# Mutating a nanobody against ribosome-binding factor A

A proline set in a loop of charged residues is the landmark of this site on ribosome-binding factor A, a protein from Pseudomonadota that helps the small ribosomal subunit mature. A nanobody modelled against that loop and its neighbouring helices was mutated in successive trials, each built on and compared with the best design so far, the incumbent. Nothing was measured in the laboratory: every structure and outcome here is a computed prediction.

Target sequence: MPNDFSRTDRIAEQIKRELAVLISNHVKDPRVGMVSILDVKVTKDLSQAKVYFDTLQVESHDECEKGLNRAAGFLRRELGRAIKLRLTPSLQFIYDDTELKANQLSHIIDQAVASDHHSNNTD

Starting nanobody: QLQLQESGPGLVKPSETLSLTCTVSGGSISDEDYTWSWIRQPPGKGLEWIGHILYTGHANYNPSLKNRVTISVDTSKNQFSLKLSSVTAADTAVYYCARAKAYMFSEPSRGQGTLVTVSS

Backbone model:
């Protein structure tokens, strides 16, 4: 359904904006430091939302994820009040390691290019 | 019914370490919904937040104090503590321990407070 696809994208963007405010204002858990909400993916039935985040405290990202997920029930309730949905999706916070994986892939590509370059030059 | 009781020396010499303990009764320090805080009020001044700790040992500190302060938790004794090193007369204050929710604004539940004087 075209409207379902467009509606879920709009809801996801609204969730992203509202969660950034709610976390900043209400989550005092010391495991949760500086957090950026990068993306929100909502199921079509609006039952679940995966919330991808980044943190300046990269080495403690596992503890940050635990703190955010511990607060997920509270955040879901506040989100429901803020955006006035009939059904507010359950929230799962997931640390986004895209930069880490991109760096690892770049390193692998650099090694493969260097290996090919050496092999080609020898041959 | 939650009760918070501060204990420790009321007089500390300059350059030494201020050490206080908060004993929690009527609640569990292991309750992950709460943070456990130290707050102080110097004479004639407002309340100053020192820091807070979760039962896991994770803590946040007031940036102005963070290099002199340590908060710790002892879940087996249902206690948490404050150590403030290298004290001066400016650290004279009434010290309170408190409990607050980890993920919503609410007024903290405070203890009675204990006066700590830094003096020769």
């Amino acid at each position: 359904m075209p409207n379902d696809f467009s509606r879920t994208d709009r809801i996801a963007e609204q969730i992203k904006r509202e969660l950034a405010v709610l976390i900043s204002n209400h989550v005092k858990d010391p495991r949760v430091g500086m957090v950026s909400i990068l993306d929100v993916k909502v199921t079509k039935d609006l039952s679940q939302a995966k919330v991808y985040f980044d943190t300046l405290q990269v080495e403690s990202h596992d503890e940050c994820e635990k703190g955010l997920n511990r607060a997920a029930g509270f955040l879901r309730r506040e989100l429901g009040r803020a955006i006035k949905l009939r059904l507010t999706p359950s929230l799962q916070f997931i640390y986004d390691d895209t930069e880490l994986k991109a760096n690892q892939l770049s390193h692998i590509i650099d090694q493969a290019v260097a290996s090919d370059h050496h092999s080609n030059n020898t041959d | 019914q939650l009760q918070l009781q501060e204990s420790g020396p009321g007089l500390v010499k300059p350059s030494e370490t201020l050490s206080l303990t908060c004993t929690v009764s009527g609640g569990s320090i292991s309750d992950e919904d709460y943070t456990w805080s130290w707050i102080r009020q110097p004479p004639g001044k407002g309340l100053e937040w020192i820091g807070h700790i979760l039962y896991t040992g994770h803590a946040n500190y007031n940036p102005s104090l963070k290099n002199r302060v340590t908060i710790s938790v002892d879940t087996s004794k249902n206690q948490f503590s404050l150590k403030l090193s290298s004290v001066t007369a400016a650290d004279t204050a009434v010290y309170y321990c408190a409990r607050a929710k980890a993920y919503m604004f609410s007024e903290p539940s405070r203890g009675q407070g204990t006066l700590v004087t830094v003096s020769s």

Residues are numbered sequentially along each chain, not by an antibody scheme, and all mutations were made in the binder.

In the starting model, all three of the nanobody's binding loops (CDRs) met the target. In CDR1, Glu32 and Asp33 formed salt bridges with target Arg70. In CDR2, His52, Leu54, His58 and Asn60 gathered around target Pro30. In CDR3, Ala102 and Met104 hydrogen-bonded backbone to backbone with the target, while Tyr103 lay against target Val27, Ala71 and Phe74.

## Trial 1: Asn60 to Trp

For the Asn60 to Trp variant, the predicted verdict was a severely impaired binder. Asn60 had rested against target Pro30, and with tryptophan there the nanobody could not be placed reliably. The large indole ring probably needed more room than the space beside the proline allowed. The starting design remained the incumbent.

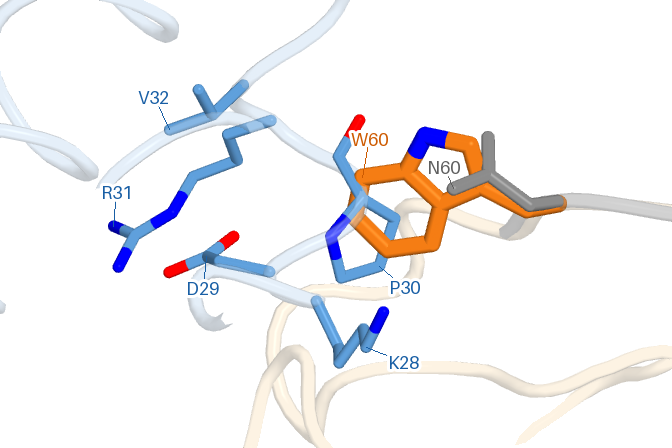
Asn60 to Trp, laid onto the earlier pose near target Asp29, Pro30 and Arg31, with the old side chain gray, the new one orange and the target's residues blue. The close-ups each come from a single predicted structure, whose polar contacts are dashed; a bond that most other predictions lack is treated as absent in the text.

## Trial 2: His58 to Lys and Tyr103 to Phe

Carrying His58 to Lys and Tyr103 to Phe, the modelled complex appeared far less stable than the incumbent. His58 had touched target Pro30, Arg31 and Glu63, and Tyr103 had covered the hydrophobic patch around target Phe74. No dependable pose emerged. One mutation replaced a ring with a flexible, positive chain and the other removed a hydroxyl, but this trial could not separate their effects.

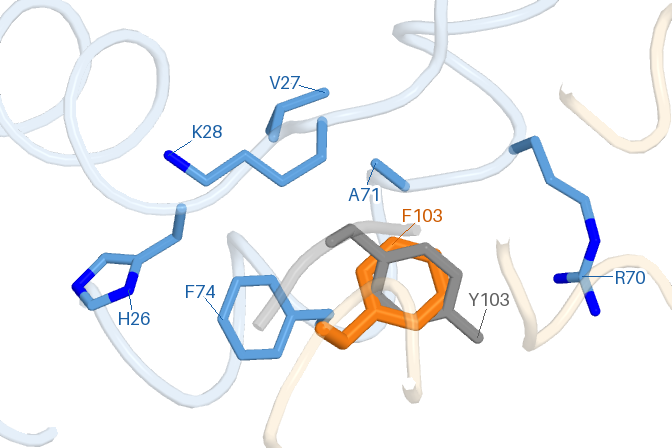
Tyr103 to Phe, laid onto the earlier pose beside target Val27, Ala71 and Phe74.

## Trial 3: His58 to Ile

His58 to Ile seemed to hurt predicted binding. The histidine had fitted against target Pro30, Arg31 and Glu63, whereas the isoleucine's placement was uncertain. A flat, polar ring plausibly suits a spot bordered by charges better than a branched hydrocarbon does.

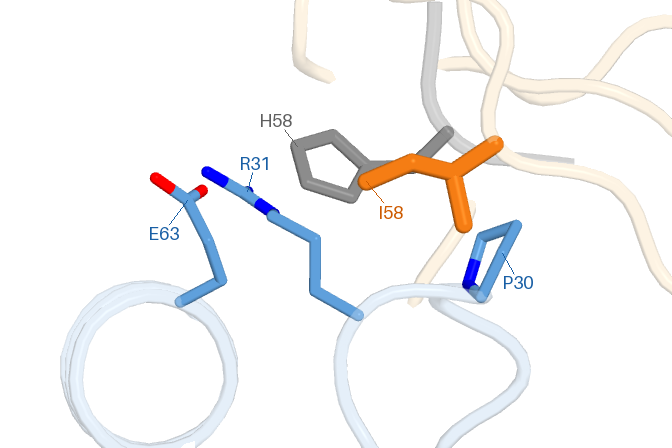
His58 to Ile, with target Pro30, Arg31 and Glu63.

## Trial 4: Ala102 to Pro

With Ala102 to Pro, the nanobody was expected to bind much less tightly. The alanine's backbone had hydrogen-bonded to the backbone of target Lys28 and Asp29, and the variant had no convincing docked arrangement. Proline lacks an amide hydrogen and restricts the chain's shape, so it probably could not sustain that pairing.

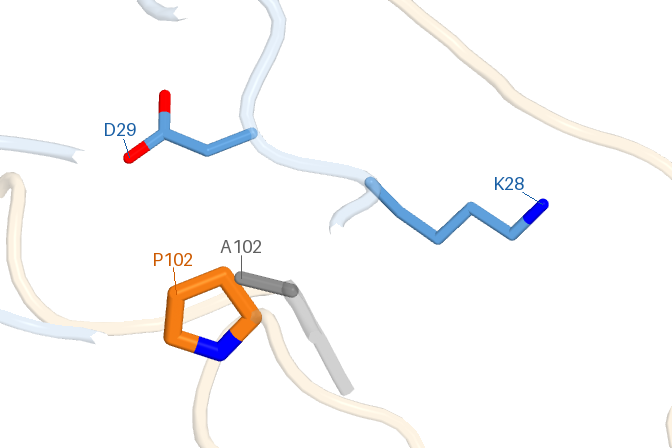
Ala102 to Pro, with target Lys28 and Asp29.

## Trial 5: Glu32 to Tyr

The computed verdict on Glu32 to Tyr was a much poorer binder. Glu32 had both leaned on target Arg70 and formed a salt bridge with it, while the tyrosine's contacts could not be established. An aromatic ring can stack on arginine, but here that apparently did not make up for the lost charge or the added bulk.

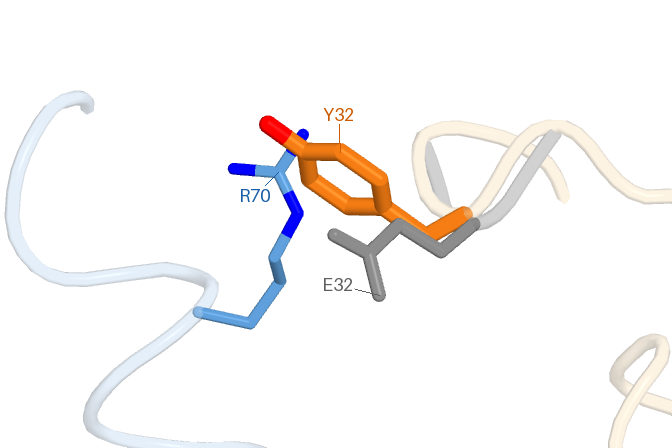
Glu32 to Tyr, laid onto the earlier pose next to target Arg70.

## Trial 6: Tyr103 to Phe

With Tyr103 to Phe alone, the predicted complex looked far less stable than the incumbent. Phenylalanine kept the ring that had met target Val27, Ala71 and Phe74, yet no trustworthy pose resulted. This implicated the hydroxyl, although the tyrosine's packing contacts did not explain why it mattered. The same mutation could have been enough to account for trial 2.

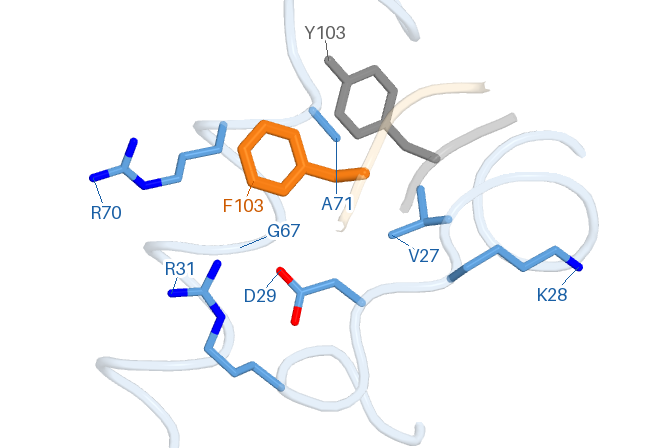
Tyr103 to Phe, with target Val27, Asp29, Arg70 and Ala71.

## Trial 7: Leu54 to Ile and Tyr103 to Arg

Together, Leu54 to Ile and Tyr103 to Arg seemed to damage predicted binding badly. Leu54 had lain against target Pro30 and Arg31, and neither new side chain could be located with confidence. Arginine would bring a positive charge to a hydrophobic patch near target Arg70, a likely mismatch, though the altered branching at binder position 54 may also have contributed.

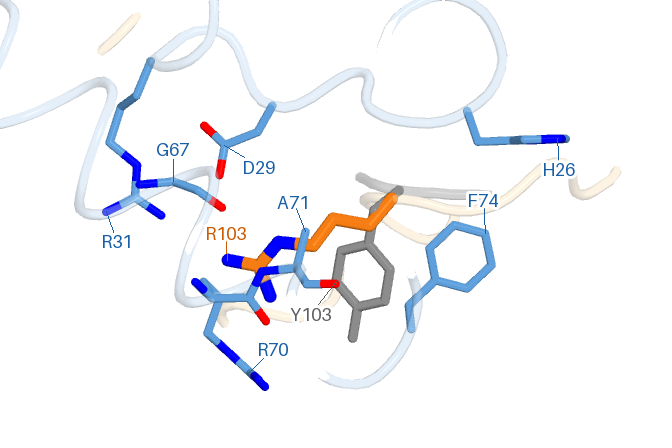
Tyr103 to Arg, laid onto the earlier pose near target Arg70, Ala71 and Phe74.

## Trial 8: His52 to Glu

With His52 to Glu, the nanobody was expected to bind less tightly. His52 had hydrogen-bonded to the backbone of target Lys28 and nestled against that residue and Pro30. The variant's pose was uncertain. An acid near a lysine can look attractive, but the histidine's polar partner had been the backbone, and glutamate probably replaced neither that bond nor the ring's packing.

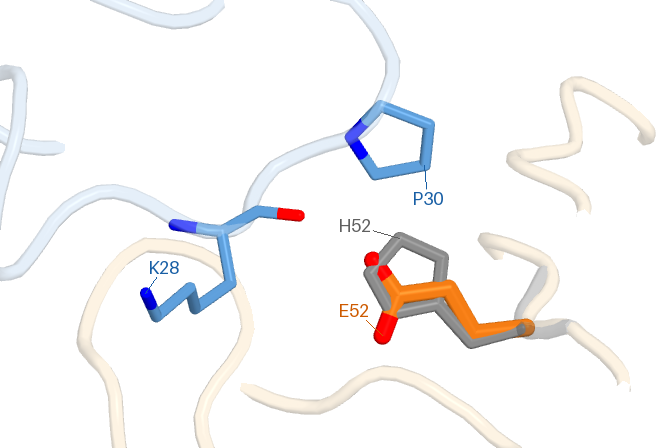
His52 to Glu, laid onto the earlier pose beside target Lys28 and Pro30.

## Trial 9: Lys101 to Pro and Phe105 to Asn

For Lys101 to Pro with Phe105 to Asn, the predicted verdict was an improved binder. Phe105 had only grazed target His26, whereas Asn105 packed against it and formed a hydrogen bond. Pro101, like the lysine before it, hardly reached target Lys28. Nearby, binder Met104 lost its backbone hydrogen bond to target His26.

The new polar contact may have outweighed that loss. Proline may also have stiffened CDR3 or removed repulsion between the lysines, so neither mutation could take sole credit. Both were carried forward in the new incumbent.

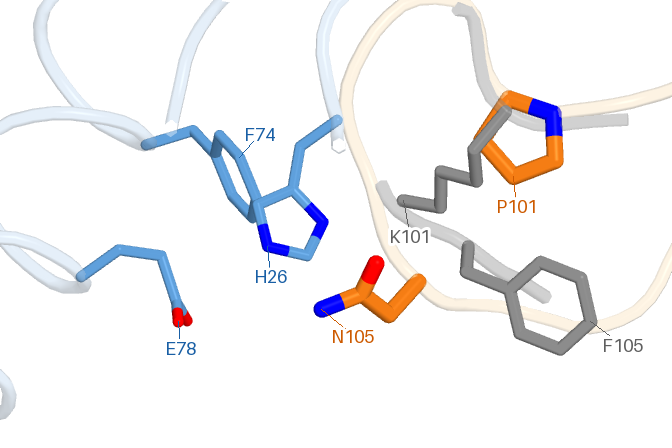
Phe105 to Asn and Lys101 to Pro, with target His26, Phe74 and Glu78.

## Trial 10: Glu32 to Met, Leu54 to His and Met104 to Gly

Carrying Glu32 to Met, Leu54 to His and Met104 to Gly, the modelled complex appeared more stable than the incumbent. Met32 stayed against target Arg70 without the salt bridge, and His54 took over the leucine's contacts with target Pro30 and Arg31. Met104 had by now been only brushing target His26 and Phe74, and Gly104 regained the backbone hydrogen bond to His26.

Glycine's flexibility may have let the loop settle against the target, but a net gain does not show that every mutation in a group helped. This variant became the incumbent, with all three mutations.

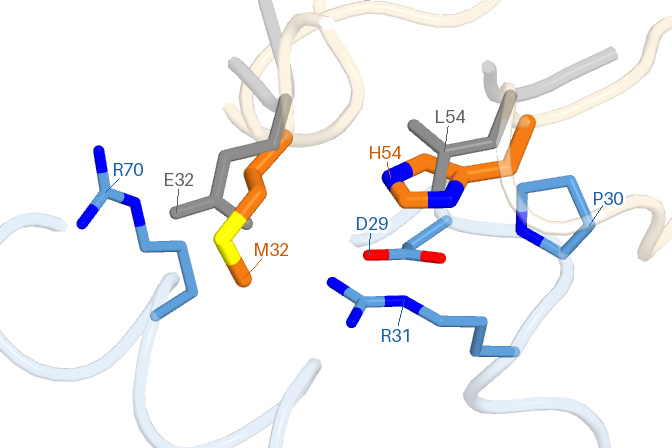
Leu54 to His and Glu32 to Met, with target Pro30, Arg31 and Arg70.

## Trial 11: Asp33 to Arg, Pro101 to Leu and Gly104 to Gln

The combination of Asp33 to Arg, Pro101 to Leu and Gly104 to Gln seemed very harmful to predicted binding. Asp33 had formed a salt bridge with target Arg70, so reversing its charge would likely turn attraction into repulsion. The other mutations may have reshaped CDR3, where Gly104 had bonded to target His26. No reliable pose was available to test either idea.

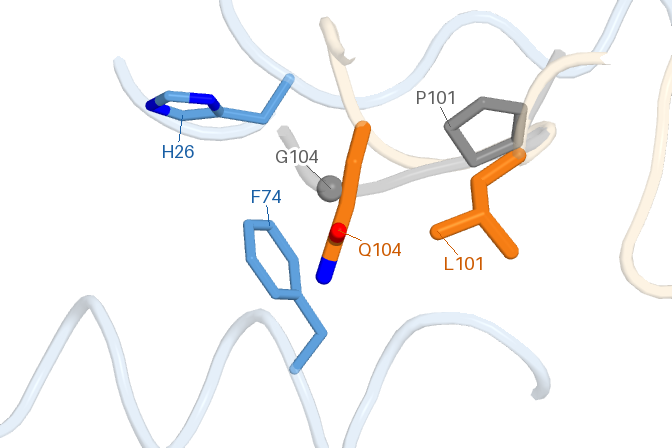
Gly104 to Gln and Pro101 to Leu, laid onto the earlier pose near target His26 and Phe74.

## Trial 12: Met32 to Thr, Pro101 to Ser and Tyr103 to Gln

With Met32 to Thr, Pro101 to Ser and Tyr103 to Gln, much weaker binding was expected. In the incumbent, Met32 and Tyr103 both touched target Arg70, and the tyrosine still covered target Val27, Ala71 and Phe74. The variant's contacts were unresolved. Losing the aromatic ring was a plausible cause, although a shorter side chain at position 32 and a looser loop at 101 could have added to it.

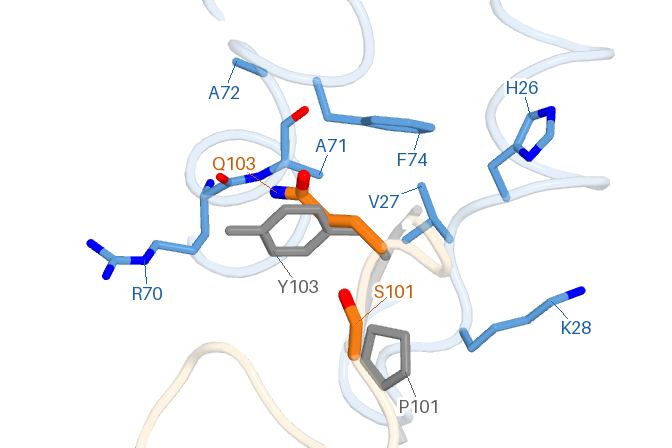
Tyr103 to Gln and Pro101 to Ser, laid onto the earlier pose by target Val27, Lys28, Arg70 and Phe74.

## Trial 13: His54 to Leu and Gly104 to Asp

The computed verdict on His54 to Leu with Gly104 to Asp was a greatly impaired binder. His54 had contacted target Pro30 and Arg31, and Gly104 the backbone of target His26, but the variant could not be docked with any certainty. Because earlier incumbents had accommodated Leu54, suspicion fell more on the aspartate, which would restrict the backbone and put a charge near target Phe74. Neither mutation was tested alone.

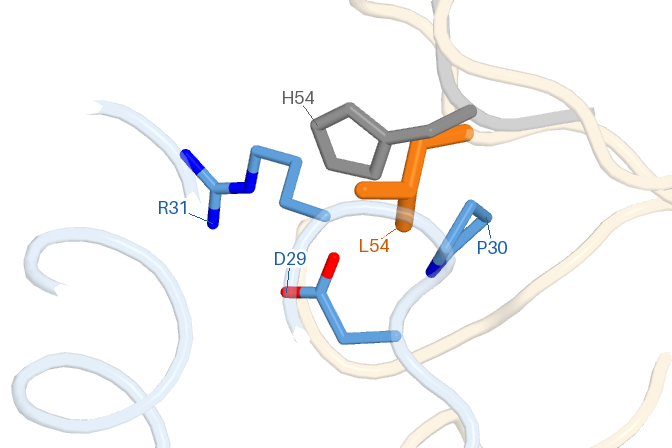
His54 to Leu, with target Asp29, Pro30 and Arg31.

## Trial 14: Ala102 to Val and Tyr103 to Met

Bearing Ala102 to Val and Tyr103 to Met, the predicted complex appeared much less stable than the incumbent. Val102 preserved the backbone hydrogen bonds to target Lys28 and Asp29. Met103 reached target Arg70, Ala71 and Phe74 but missed Val27, and binder Asn60 lost touch with target Pro30. Methionine may have filled the patch less fully, or valine may have nudged the binder aside. Intact backbone pairing was evidently not enough.

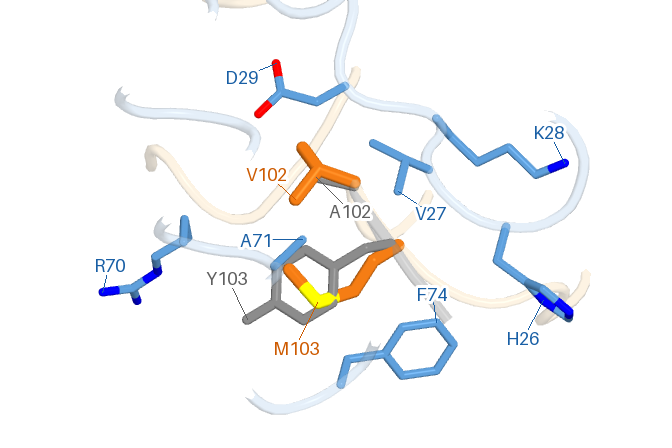
Tyr103 to Met and Ala102 to Val, with target Val27, Lys28, Asp29 and Phe74.

## Trial 15: Met32 to Glu

Met32 to Glu seemed to help predicted binding. Methionine had simply rested on target Arg70. Glutamate kept that contact and also reached target Arg31, forming a salt bridge there, whereas in the starting design its bridge had been to Arg70.

An acid probably suited this position because both arginines were within reach. The result also suggested that trial 10 had gained despite its methionine. The Glu32 variant became the incumbent.

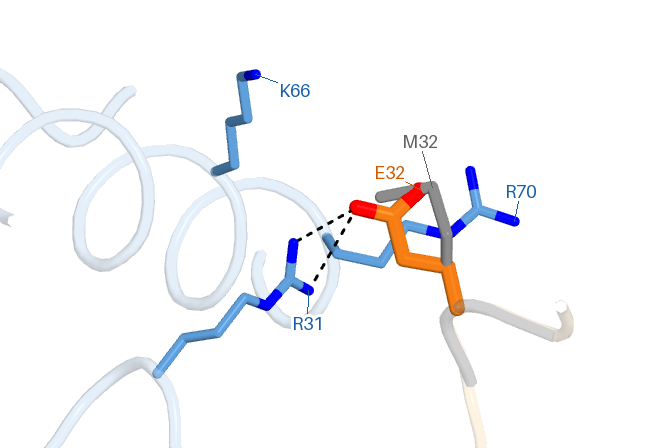
Met32 to Glu, with target Arg31, Lys66 and Arg70.

## Trial 16: Glu32 to Trp and Ala102 to Phe

With Glu32 to Trp and Ala102 to Phe, the nanobody was expected to bind far more weakly. Tryptophan could not reproduce the salt bridge to target Arg31, and phenylalanine added a ring where alanine had sat close against target Asp29. No credible pose was found, and lost charge pairing, crowding or both could have been responsible.

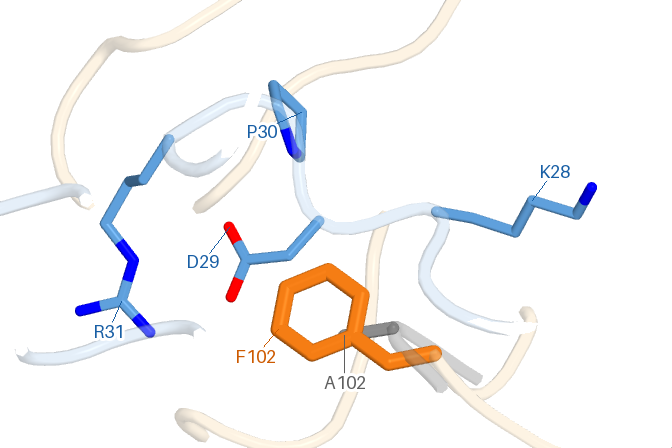
Ala102 to Phe, laid onto the earlier pose beside target Lys28, Asp29 and Pro30.

## Trial 17: Asp33 to Tyr and Tyr103 to Ser

For Asp33 to Tyr with Tyr103 to Ser, the predicted verdict was a far weaker binder. The pair removed an acid that had bridged to target Arg70 and a ring that had spanned target Val27, Arg70, Ala71 and Phe74. The new arrangement was uncertain. Serine was presumably too small to cover that surface, but its effect could not be separated from the loss of the acid.

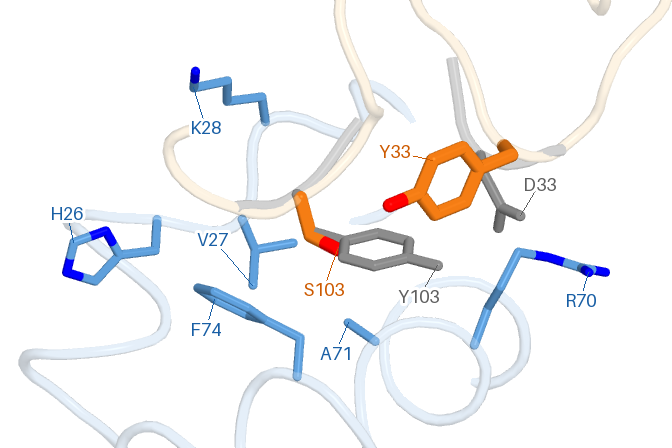
Tyr103 to Ser and Asp33 to Tyr, with target Val27, Arg70, Ala71 and Phe74.

## Trial 18: Thr56 to Glu

Carrying Thr56 to Glu, the modelled complex appeared far less stable than the incumbent. Thr56 had made only glancing contact with target Arg31 and Glu63. Glu56 gained a salt bridge to that arginine but came close to the like charge of Glu63. Meanwhile, binder Glu32 gained a salt bridge to target Arg70 and stopped packing against Arg31, and binder His52 no longer packed against target Lys28.

Repulsion and disturbed packing probably cost more than the new bridges returned, a reminder to check every neighbour of an added charge. The incumbent was retained.

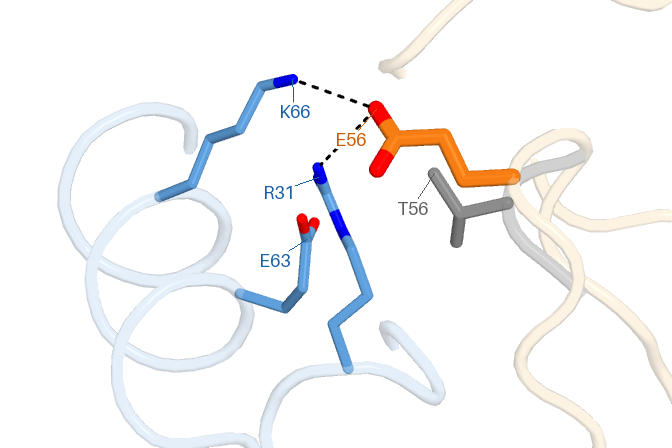
Thr56 to Glu, with target Arg31, Glu63 and Lys66.

## The final design

The best design overall came from trial 15 and ranked far above the start in the predictions. It carried Leu54 to His, Lys101 to Pro, Met104 to Gly and Phe105 to Asn, with position 32 back at its original glutamate. Its interface was modelled with confidence.

Final nanobody: QLQLQESGPGLVKPSETLSLTCTVSGGSISDEDYTWSWIRQPPGKGLEWIGHIHYTGHANYNPSLKNRVTISVDTSKNQFSLKLSSVTAADTAVYYCARAPAYGNSEPSRGQGTLVTVSS

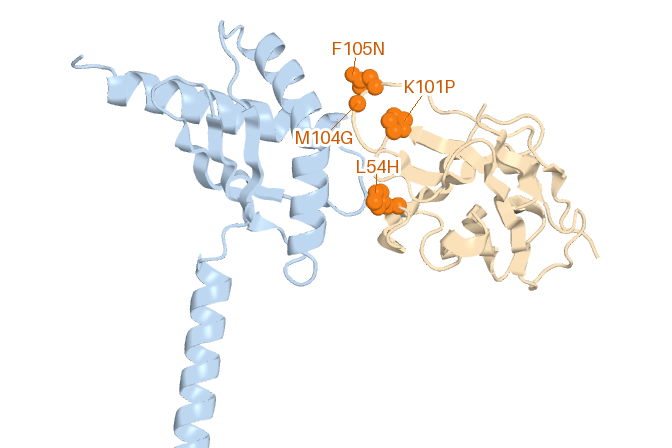
The whole final complex, with the target pale blue, the binder pale orange and the side chains that differ from the start as orange spheres.

## What this target wants from a binder

On the patch formed by target Val27, Arg70, Ala71 and Phe74, the predictions favored tyrosine at binder position 103. Every variant without it fared far worse, even the one that lost only the hydroxyl. Beside it, they favored small residues able to pair with the target's backbone: Ala102 with target Lys28 and Asp29, and Gly104 with target His26. Rigid Pro101 and polar Asn105, which hydrogen-bonded to target His26, were favored as a pair.

Around target Pro30, the preferred binder offered flat, polar histidines at positions 52, 54 and 58, with compact Thr35 and Asn60 completing the enclosure. The support for His54, like that for Gly104, came only from combined mutations. Facing target Arg31 and Arg70, the predictions favored acids at binder positions 32 and 33.

They disfavored aromatic bulk at binder positions 32 and 60, proline at 102, isoleucine at 58, and glutamate at 52 or 56. Negative charge was best placed in CDR1, within reach of the target's arginines and clear of its Glu63.